# Side-chain changes in an antibody Fv designed against a HypC-family chaperone

The starting design is an antibody Fv modelled against the strands and adjoining loop of a bacterial HypC/HybG/HupF family hydrogenase formation chaperone. All structures and binding effects here are computed predictions, not measurements.

Target: MCLAVPLEIKEILDNERAVAIQGSAEMEINISLVENPAAGDFVIVHAGFAIETLDIIEAEARLDLFKEMTTE

Starting design: VH: EVQLQQSGAELVKPGASVKLSCTASGFTLRRHSMHWVKQRPEQGLEWIGRILPKSGDTKYDPKFQGKATITADTSSNTAYLQLSSLTSEDTAVYYCARDVALKYWGQGTTLTVSS VL: DIVLTQSQKFMSTSVGDRVSVTCKASQNVGNDLAWYQQKPGQSPKALIYSASTRMSGVPDRFTGSGSGTDFTLTISNVQSEDLAEYFCQQNFGFPFTFGGGTKLEIK

In silico complex, binder last:
């Protein structure tokens, strides 16, 4: 089972591109597959593409699970 | 064409509050973080804070916590900066800017706090 | 807070010269650094973001370089209209911060 860790959109660059972050890591992603993305949205990224947007409650739940898996 | 049109100059008395506006055209405010910057001739540029208009989430420089309140109205494509308990230290030019890299700037609003 | 130091507050140069404005961050900011030009009486104008990416419409003579802690804005073939103050800014971490500025005088 693969845990998909959400990325936060830091900045919308244009209709197809955004900068996304997770912790201190930044990456450029393609946002053409999701509707109405905005700075502050959480997305699931696969192969460099945002494929799903998450509401804040779902994003926080997944981030909390991720922290539990990486904290010892 | 991306433009940020700021409200006009303000002359206010110490102790008052003021609300400055920044209206976006050529883009949808909802999609982009909006930032406010203070400039005084001898103090340079100071980042006040930003809002994510879709969620309403804000971040402030601690120096402005309690002084500044940033809001946004996505239906009017307008961001706001409210400054409270004004003192002479609040006399400055205030800019709005778009995105974390502050790629587009408004023309600035001069605020003068004078007794 | 991440402190950005522009060690030269004033610089003087001549048309046609090359000048370099430096910006040093107190900690690693990756490439999350931008450069702004502010001419007298005007609002700041973005020149460079992500350390080296030029904004649309900015002449090729403006180049940004560096990463991490040491950044440089280089203006080649300086023109009279380049008379301005130049600021760096980091967007790596909150609060975002600016350098103190470098005023470029053209002889």
């Amino acid at each position: 089972m693969c845990l998909a860790v959400p990325l936060e959109i830091k900045e919308i660059l244009d209709n197809e591109r955004a900068v996304a972050i997770q912790g201190s890591a930044e990456m450029e992603i393609n946002i053409s597959l999701v509707e109405n993305p905005a700075a502050g949205d959480f997305v699931i990224v696969h192969a460099g593409f945002a494929i799903e947007t998450l509401d804040i409650i779902e994003a926080e739940a997944r981030l909390d699970l991720f922290k539990e898996m990486t904290t010892e | 064409e991306v433009q940020l049109q700021q409200s006009g100059a303000e002359l206010v008395k110490p102790g008052a509050s003021v609300k400055l506006s920044c209206t976006a055209s050529g883009f949808t405010l909802r999609r982009h973080s909006m930032h406010w910057v203070k400039q005084r001739p001898e103090q340079g540029l100071e980042w006040i804070g930003r809002i994510l208009p879709k969620s309403g989430d804000t971040k402030y420089d601690p120096k402005f916590q309690g002084k500044a309140t940033i809001t946004a109205d996505t239906s009017s494509n307008t961001a706001y900066l409210q400054l409270s308990s004004l003192t002479s230290e609040d006399t400055a030019v205030y800019y709005c800017a778009r995105d974390v890299a502050l790629k587009y700037w408004g023309q600035g609003t001069t605020l003068t706090v004078s007794s | 807070d991440i402190v950005l130091t522009q060690s030269q507050k004033f610089m003087s140069t001549s048309v046609g010269d090359r000048v370099s404005v430096t910006c040093k961050a107190s900690q690693n900011v990756g490439n999350d650094l931008a450069w702004y030009q502010q001419k007298p009486g005007q609002s700041p104008k973005a020149l460079i973001y992500s350390a080296s990416t030029r904004m649309s419409g900015v002449p090729d003579r403006f180049t940004g370089s560096g990463s991490g802690t040491d950044f440089t804005l280089t203006i080649s073939n300086v023109q009279s209209e380049d008379l301005a103050e130049y600021f760096c800014q980091q967007n790596f971490g909150f609060p975002f911060t600016f350098g103190g500025g470098t005023k470029l005088e053209i002889k």

Numbering is sequential along each chain. Heavy-chain Arg31, Leu52 and Lys54 hold the target's Pro37–Asp41 stretch, and heavy-chain His32 rests on target Ile12. Heavy-chain Asp99, Val100 and Lys103 gather around target Glu11, while light-chain Asp32 and Asn91 engage target Lys10.

1. Heavy-chain Ala101Ser is predicted to improve binding. In CDR-H3, alanine only grazes target Glu11, whereas serine hydrogen-bonds to it, which probably explains the gain. This variant becomes the working design.

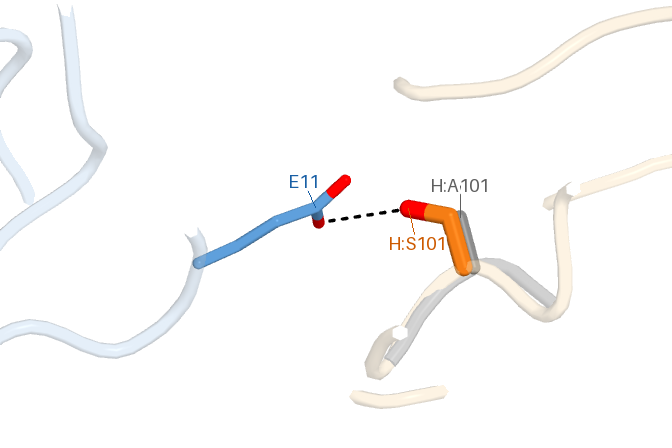
Heavy-chain Ala101Ser beside target Glu11, with the old side chain gray, the new one orange and target residues blue. Dashes in these pictures mark polar contacts in a single prediction; the discussion ignores those that don't recur across predictions.

2. For heavy-chain Ser101Thr/light-chain Phe92Leu, predicted binding is lower. Threonine still bonds to target Glu11, but leucine loses a faint CDR-L3 contact with target Lys10. Light-chain Asn91 also loses its backbone bond to that lysine, a possible cost despite a new bond from heavy-chain Arg31 to target Asn15. Neither change is kept.

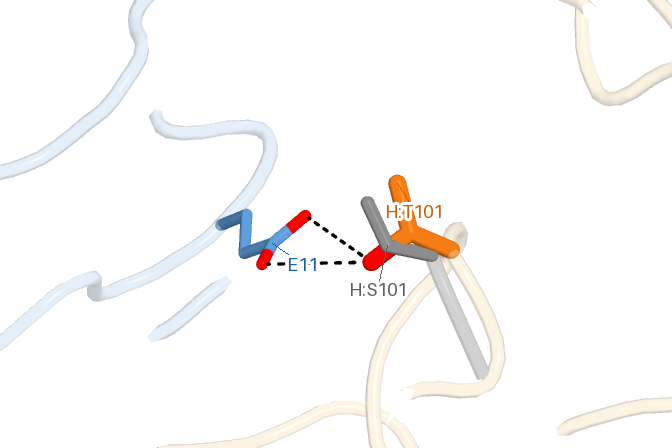
Heavy-chain Ser101Thr beside target Glu11.

3. Consider heavy-chain Leu52Met/Val100Ala, which tends to improve modelled binding. The longer methionine extends CDR-H2 packing from target Ala39 to Gly40. Alanine stays against target Lys10 but withdraws from Glu11, perhaps freeing room for polar partners. Either could be responsible, and both are carried forward.

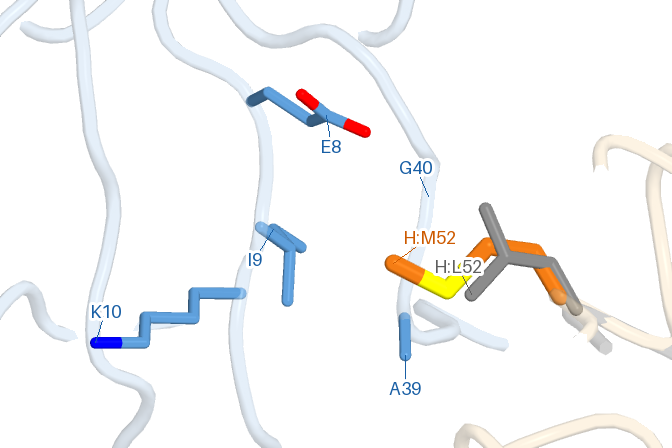
Heavy-chain Leu52Met near target Glu8, Ala39 and Gly40.

4. The heavy-chain Met52Leu/Ala100Thr/light-chain Asn91Asp variant is predicted to bind far less strongly than the working design. Leucine gives up target Gly40, while threonine still lies against target Lys10. Aspartate, despite its complementary charge, loses asparagine's hydrogen bonds to that lysine, plausibly part of the cost.

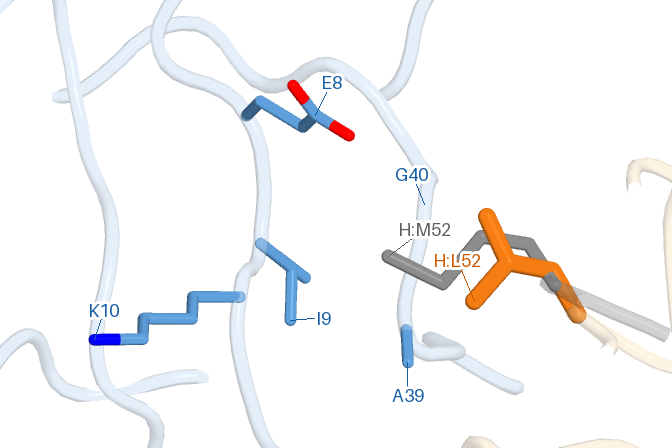
Heavy-chain Met52Leu near target Ala39 and Gly40.

5. Relative to the working design, heavy-chain Arg31Asn/Asp99Arg/Ala100Ser seems to strongly disfavor the modelled complex. No reliable placement emerges, so new contacts are unknown. The changes shorten the CDR-H1 residue that bonds to the target backbone at Pro37 and Ala39, reverse a charge beside target Glu11 and add polarity against Lys10.

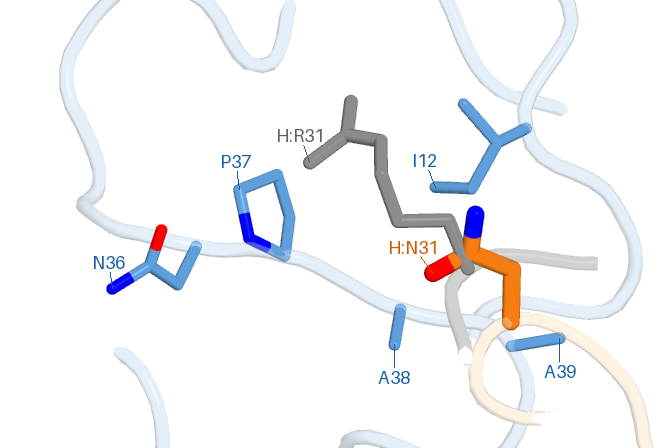
Heavy-chain Arg31Asn near target Pro37, Ala38 and Ala39.

6. Heavy-chain Arg31Ile/Asp99Asn greatly weakens predicted binding. Isoleucine meets target Ala38 and retains the backbone bond to Ala39, but loses the bond to Pro37. Asparagine removes a like charge beside target Glu11, yet heavy-chain Ser101 stops bonding to that glutamate. These losses may outweigh a new bond from heavy-chain Lys54 to the target's Asn36 backbone.

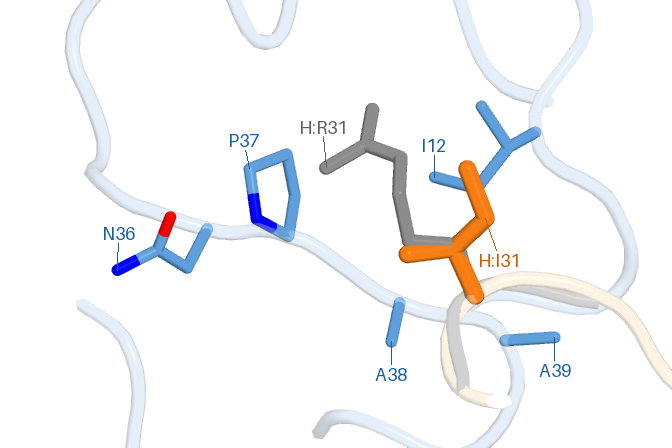
Heavy-chain Arg31Ile near target Pro37, Ala38 and Ala39.

7. For heavy-chain Arg30Thr, predicted binding is about steady. Arginine brushes target Asn36 and Ala38, and threonine only Ala38, suggesting that this CDR-H1 position contributes little. The working design keeps arginine.

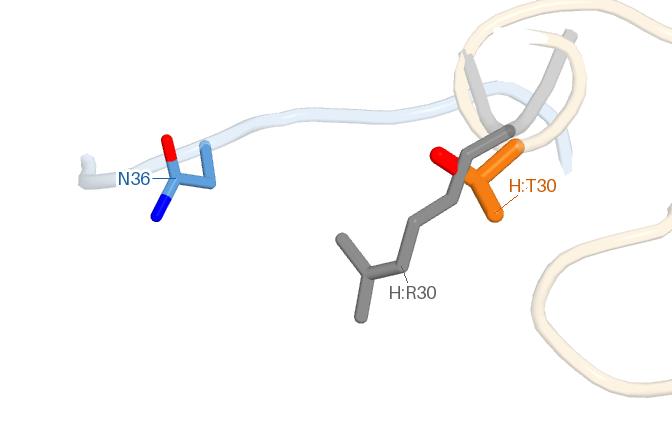
Heavy-chain Arg30Thr near target Asn36.

8. Heavy-chain Arg31Pro/Asp99Glu tends to worsen computed binding sharply. Proline, like isoleucine, touches target Ala38 and keeps the Ala39 bond while losing the Pro37 bond. Glutamate stays against target Glu11 and reaches Ile12, hydrogen-bonding to its backbone. The missing arginine is again a suspect, though its effect is not isolated.

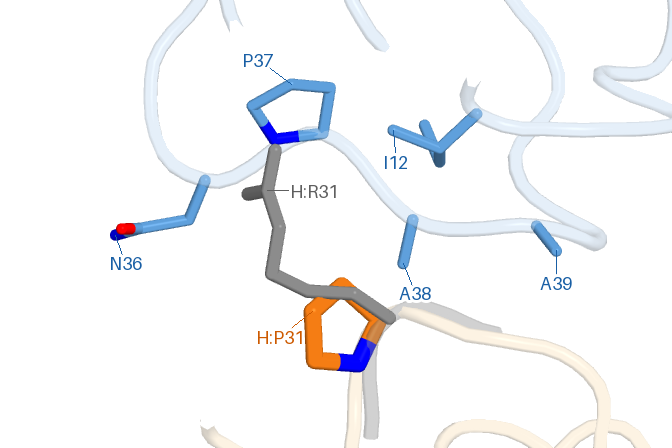
Heavy-chain Arg31Pro near target Pro37, Ala38 and Ala39.

9. The heavy-chain Lys54Leu/Ser101Asn/light-chain Asn91Asp variant is expected to bind far more weakly than the working design. Its position on the target is uncertain. Leucine cannot replace lysine's salt bridge to target Asp41, and the other changes alter hydrogen-bond partners of target Glu11 and Lys10.

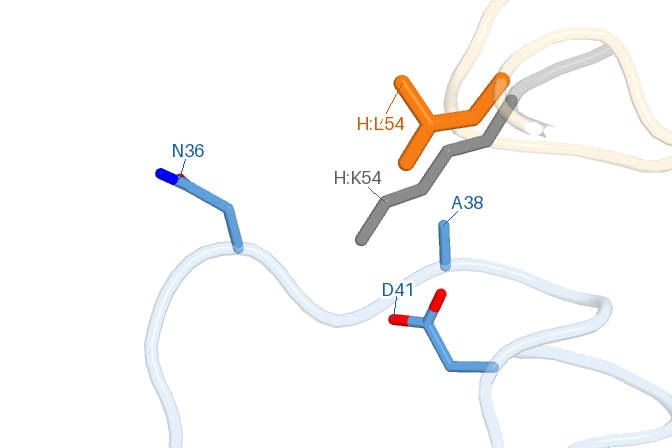
Heavy-chain Lys54Leu near target Ala38 and Asp41, laid onto the earlier design's pose.

10. Relative to the working design, heavy-chain His32Tyr/Met52Phe/light-chain Phe92Ser seems to favor the predicted complex. Tyrosine keeps histidine's contact with target Ile12. Phenylalanine covers target Ala39 and Gly40 and adds Glu8, while serine only skims target Lys10. A flat ring may suit the small alanine and glycine, but the credit cannot be divided. All three changes are kept.

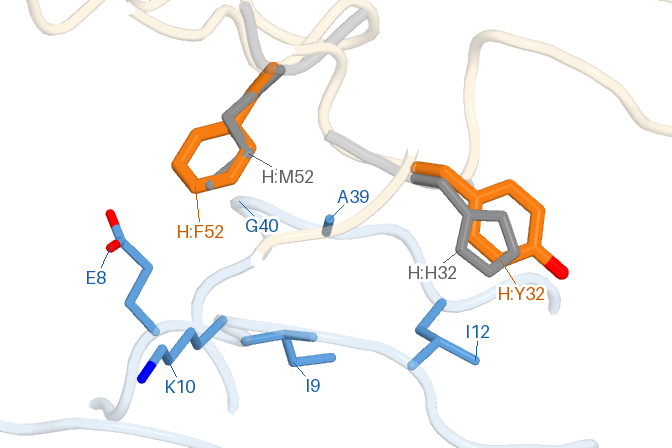
Heavy-chain Met52Phe and His32Tyr near target Glu8, Ile12, Ala39 and Gly40.

11. Heavy-chain Tyr32Phe/Phe52Ile/Ser101His is predicted to weaken binding greatly. No dependable arrangement is found. The changes remove a hydroxyl from the ring on target Ile12, take the ring off target Ala39 and Gly40, and put a bulkier residue against target Glu11. Any could contribute.

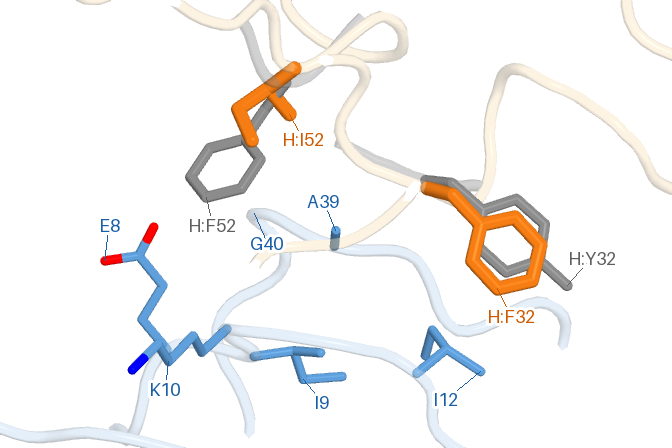
Heavy-chain Phe52Ile and Tyr32Phe near target Ile12, Ala39 and Gly40.

12. For heavy-chain Arg30Lys/Ala100Leu/light-chain Asp32His, predicted binding is much lower. The Fv has no well-defined placement. Since heavy-chain position 30 tolerates threonine, likelier causes are leucine crowding target Lys10 or loss of the CDR-L1 aspartate's salt bridge to it.

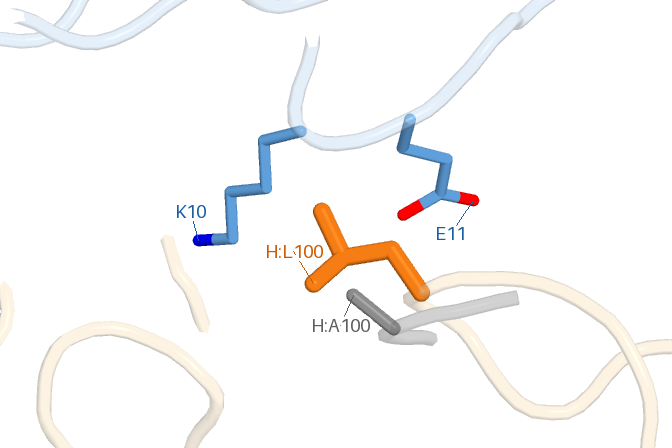
Heavy-chain Ala100Leu near target Lys10 and Glu11, laid onto the earlier design's pose.

13. Consider heavy-chain Ser33Ile/Asp99Asn/Ala100His, which tends to reduce modelled binding severely. The new contacts cannot be trusted. Two small residues close to target Lys10 become bulky, which may crowd the interface, and the aspartate beside target Glu11 is replaced as well.

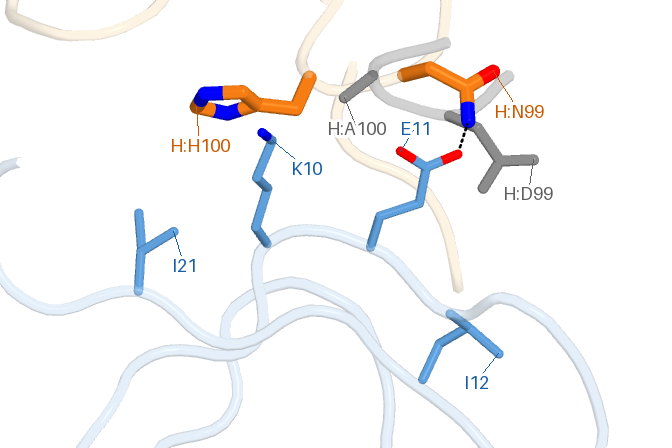
Heavy-chain Ala100His and Asp99Asn near target Lys10, Glu11 and Ile12.

14. The light-chain Asp32Glu variant is predicted to bind less strongly than the working design. The salt bridge to target Lys10 survives, but the longer side chain now presses against target Glu26. Closer approach of like charges probably explains the decline, and aspartate stays.

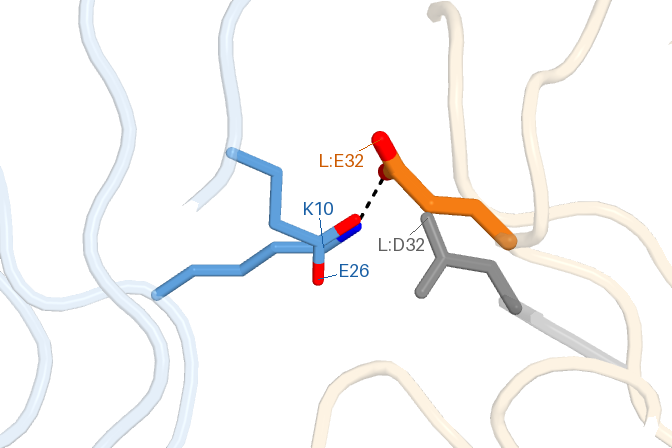
Light-chain Asp32Glu near target Lys10 and Glu26.

15. Relative to the working design, heavy-chain Ser33Tyr seems to strongly disfavor the computed complex. Serine lightly touches target Lys10 and Ala39, whereas tyrosine yields no credible placement. As the only change, it suggests that this CDR-H1 position lacks room for a large ring.

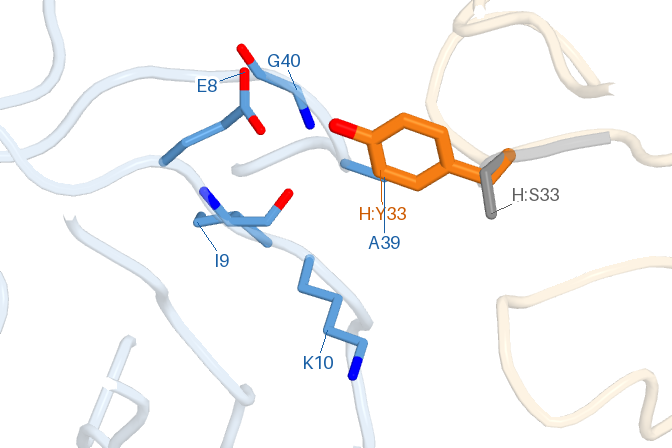
Heavy-chain Ser33Tyr near target Lys10 and Ala39, laid onto the earlier design's pose.

16. Heavy-chain Phe52Tyr has essentially no effect on predicted binding. The ring still covers target Glu8, Ala39 and Gly40, and the hydroxyl adds a bond to Glu8. That bond may merely replace interactions with water. Phenylalanine is retained.

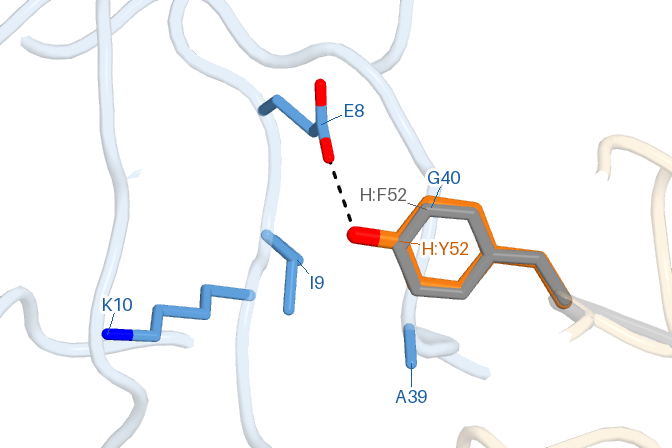
Heavy-chain Phe52Tyr near target Glu8, Ala39 and Gly40.

17. For heavy-chain Asp99Asn/light-chain Asp32Arg, expected binding is far lower. Asparagine bonds to target Glu11 and the Ile12 backbone. Arginine forms salt bridges with target Glu11 and Glu26 but now confronts Lys10 with a like charge. Heavy-chain Lys103 loses its bridge to target Glu11, and heavy-chain Ala100 shifts from target Lys10 to Glu11. The new bonds apparently fail to compensate for this rearrangement.

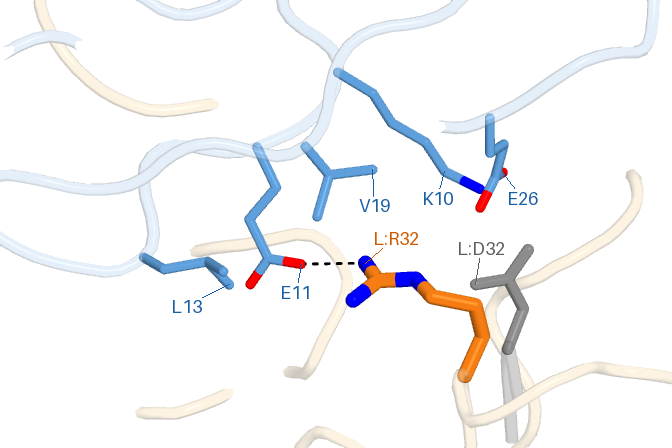
Light-chain Asp32Arg near target Lys10, Glu11 and Glu26.

18. Heavy-chain Tyr32Leu/Asp99Tyr/light-chain Ser92Asp tends to worsen predicted binding greatly. How this variant sits is unresolved. It removes the ring on target Ile12, adds one beside Glu11 and introduces a negative charge near Lys10, and these effects cannot be separated.

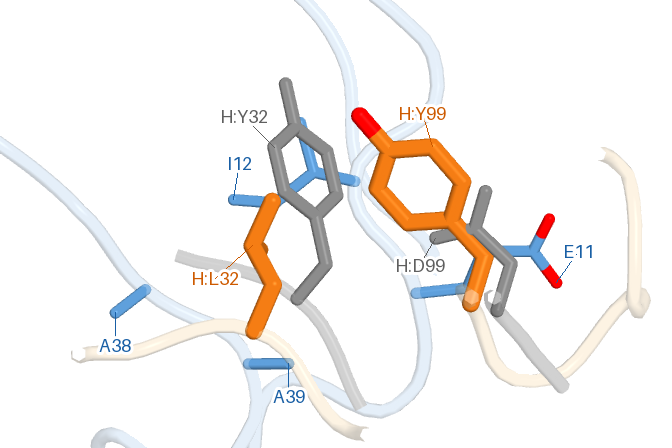
Heavy-chain Asp99Tyr and Tyr32Leu near target Glu11 and Ile12, laid onto the earlier design's pose.

The best design is variant 10, which carries heavy-chain His32Tyr/Leu52Phe/Val100Ala/Ala101Ser and light-chain Phe92Ser. Its interface is confidently modelled, and its predicted binding is far stronger than the starting design's.

Final design: VH: EVQLQQSGAELVKPGASVKLSCTASGFTLRRYSMHWVKQRPEQGLEWIGRIFPKSGDTKYDPKFQGKATITADTSSNTAYLQLSSLTSEDTAVYYCARDASLKYWGQGTTLTVSS VL: DIVLTQSQKFMSTSVGDRVSVTCKASQNVGNDLAWYQQKPGQSPKALIYSASTRMSGVPDRFTGSGSGTDFTLTISNVQSEDLAEYFCQQNSGFPFTFGGGTKLEIK

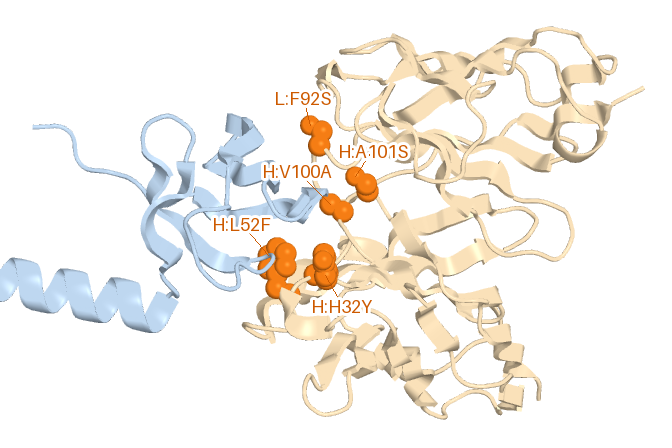
The final complex, with the target pale blue, the binder pale orange and side chains that differ from the start as orange spheres.

The predictions favor a close polar fit around target Lys10 and Glu11. Light-chain Asp32 and Asn91 hold the lysine, with a small heavy-chain Ala100 alongside, while heavy-chain Ser101 and Lys103 give the glutamate a hydroxyl and a positive charge. On the neighboring loop, the predictions favor phenylalanine or tyrosine at heavy-chain 52 over target Ala39 and Gly40, with heavy-chain Arg31 bonding to the target backbone and Lys54 pairing with target Asp41. Heavy-chain Tyr32 covers target Ile12.

The clearest things to avoid are a large ring at heavy-chain 33 and a longer acid at light-chain 32. Every variant replacing heavy-chain Arg31 or Asp99, or light-chain Asn91, also fares far worse, although always alongside other changes. The predictions therefore support keeping all three, even Asp99 with its like-charged target neighbor.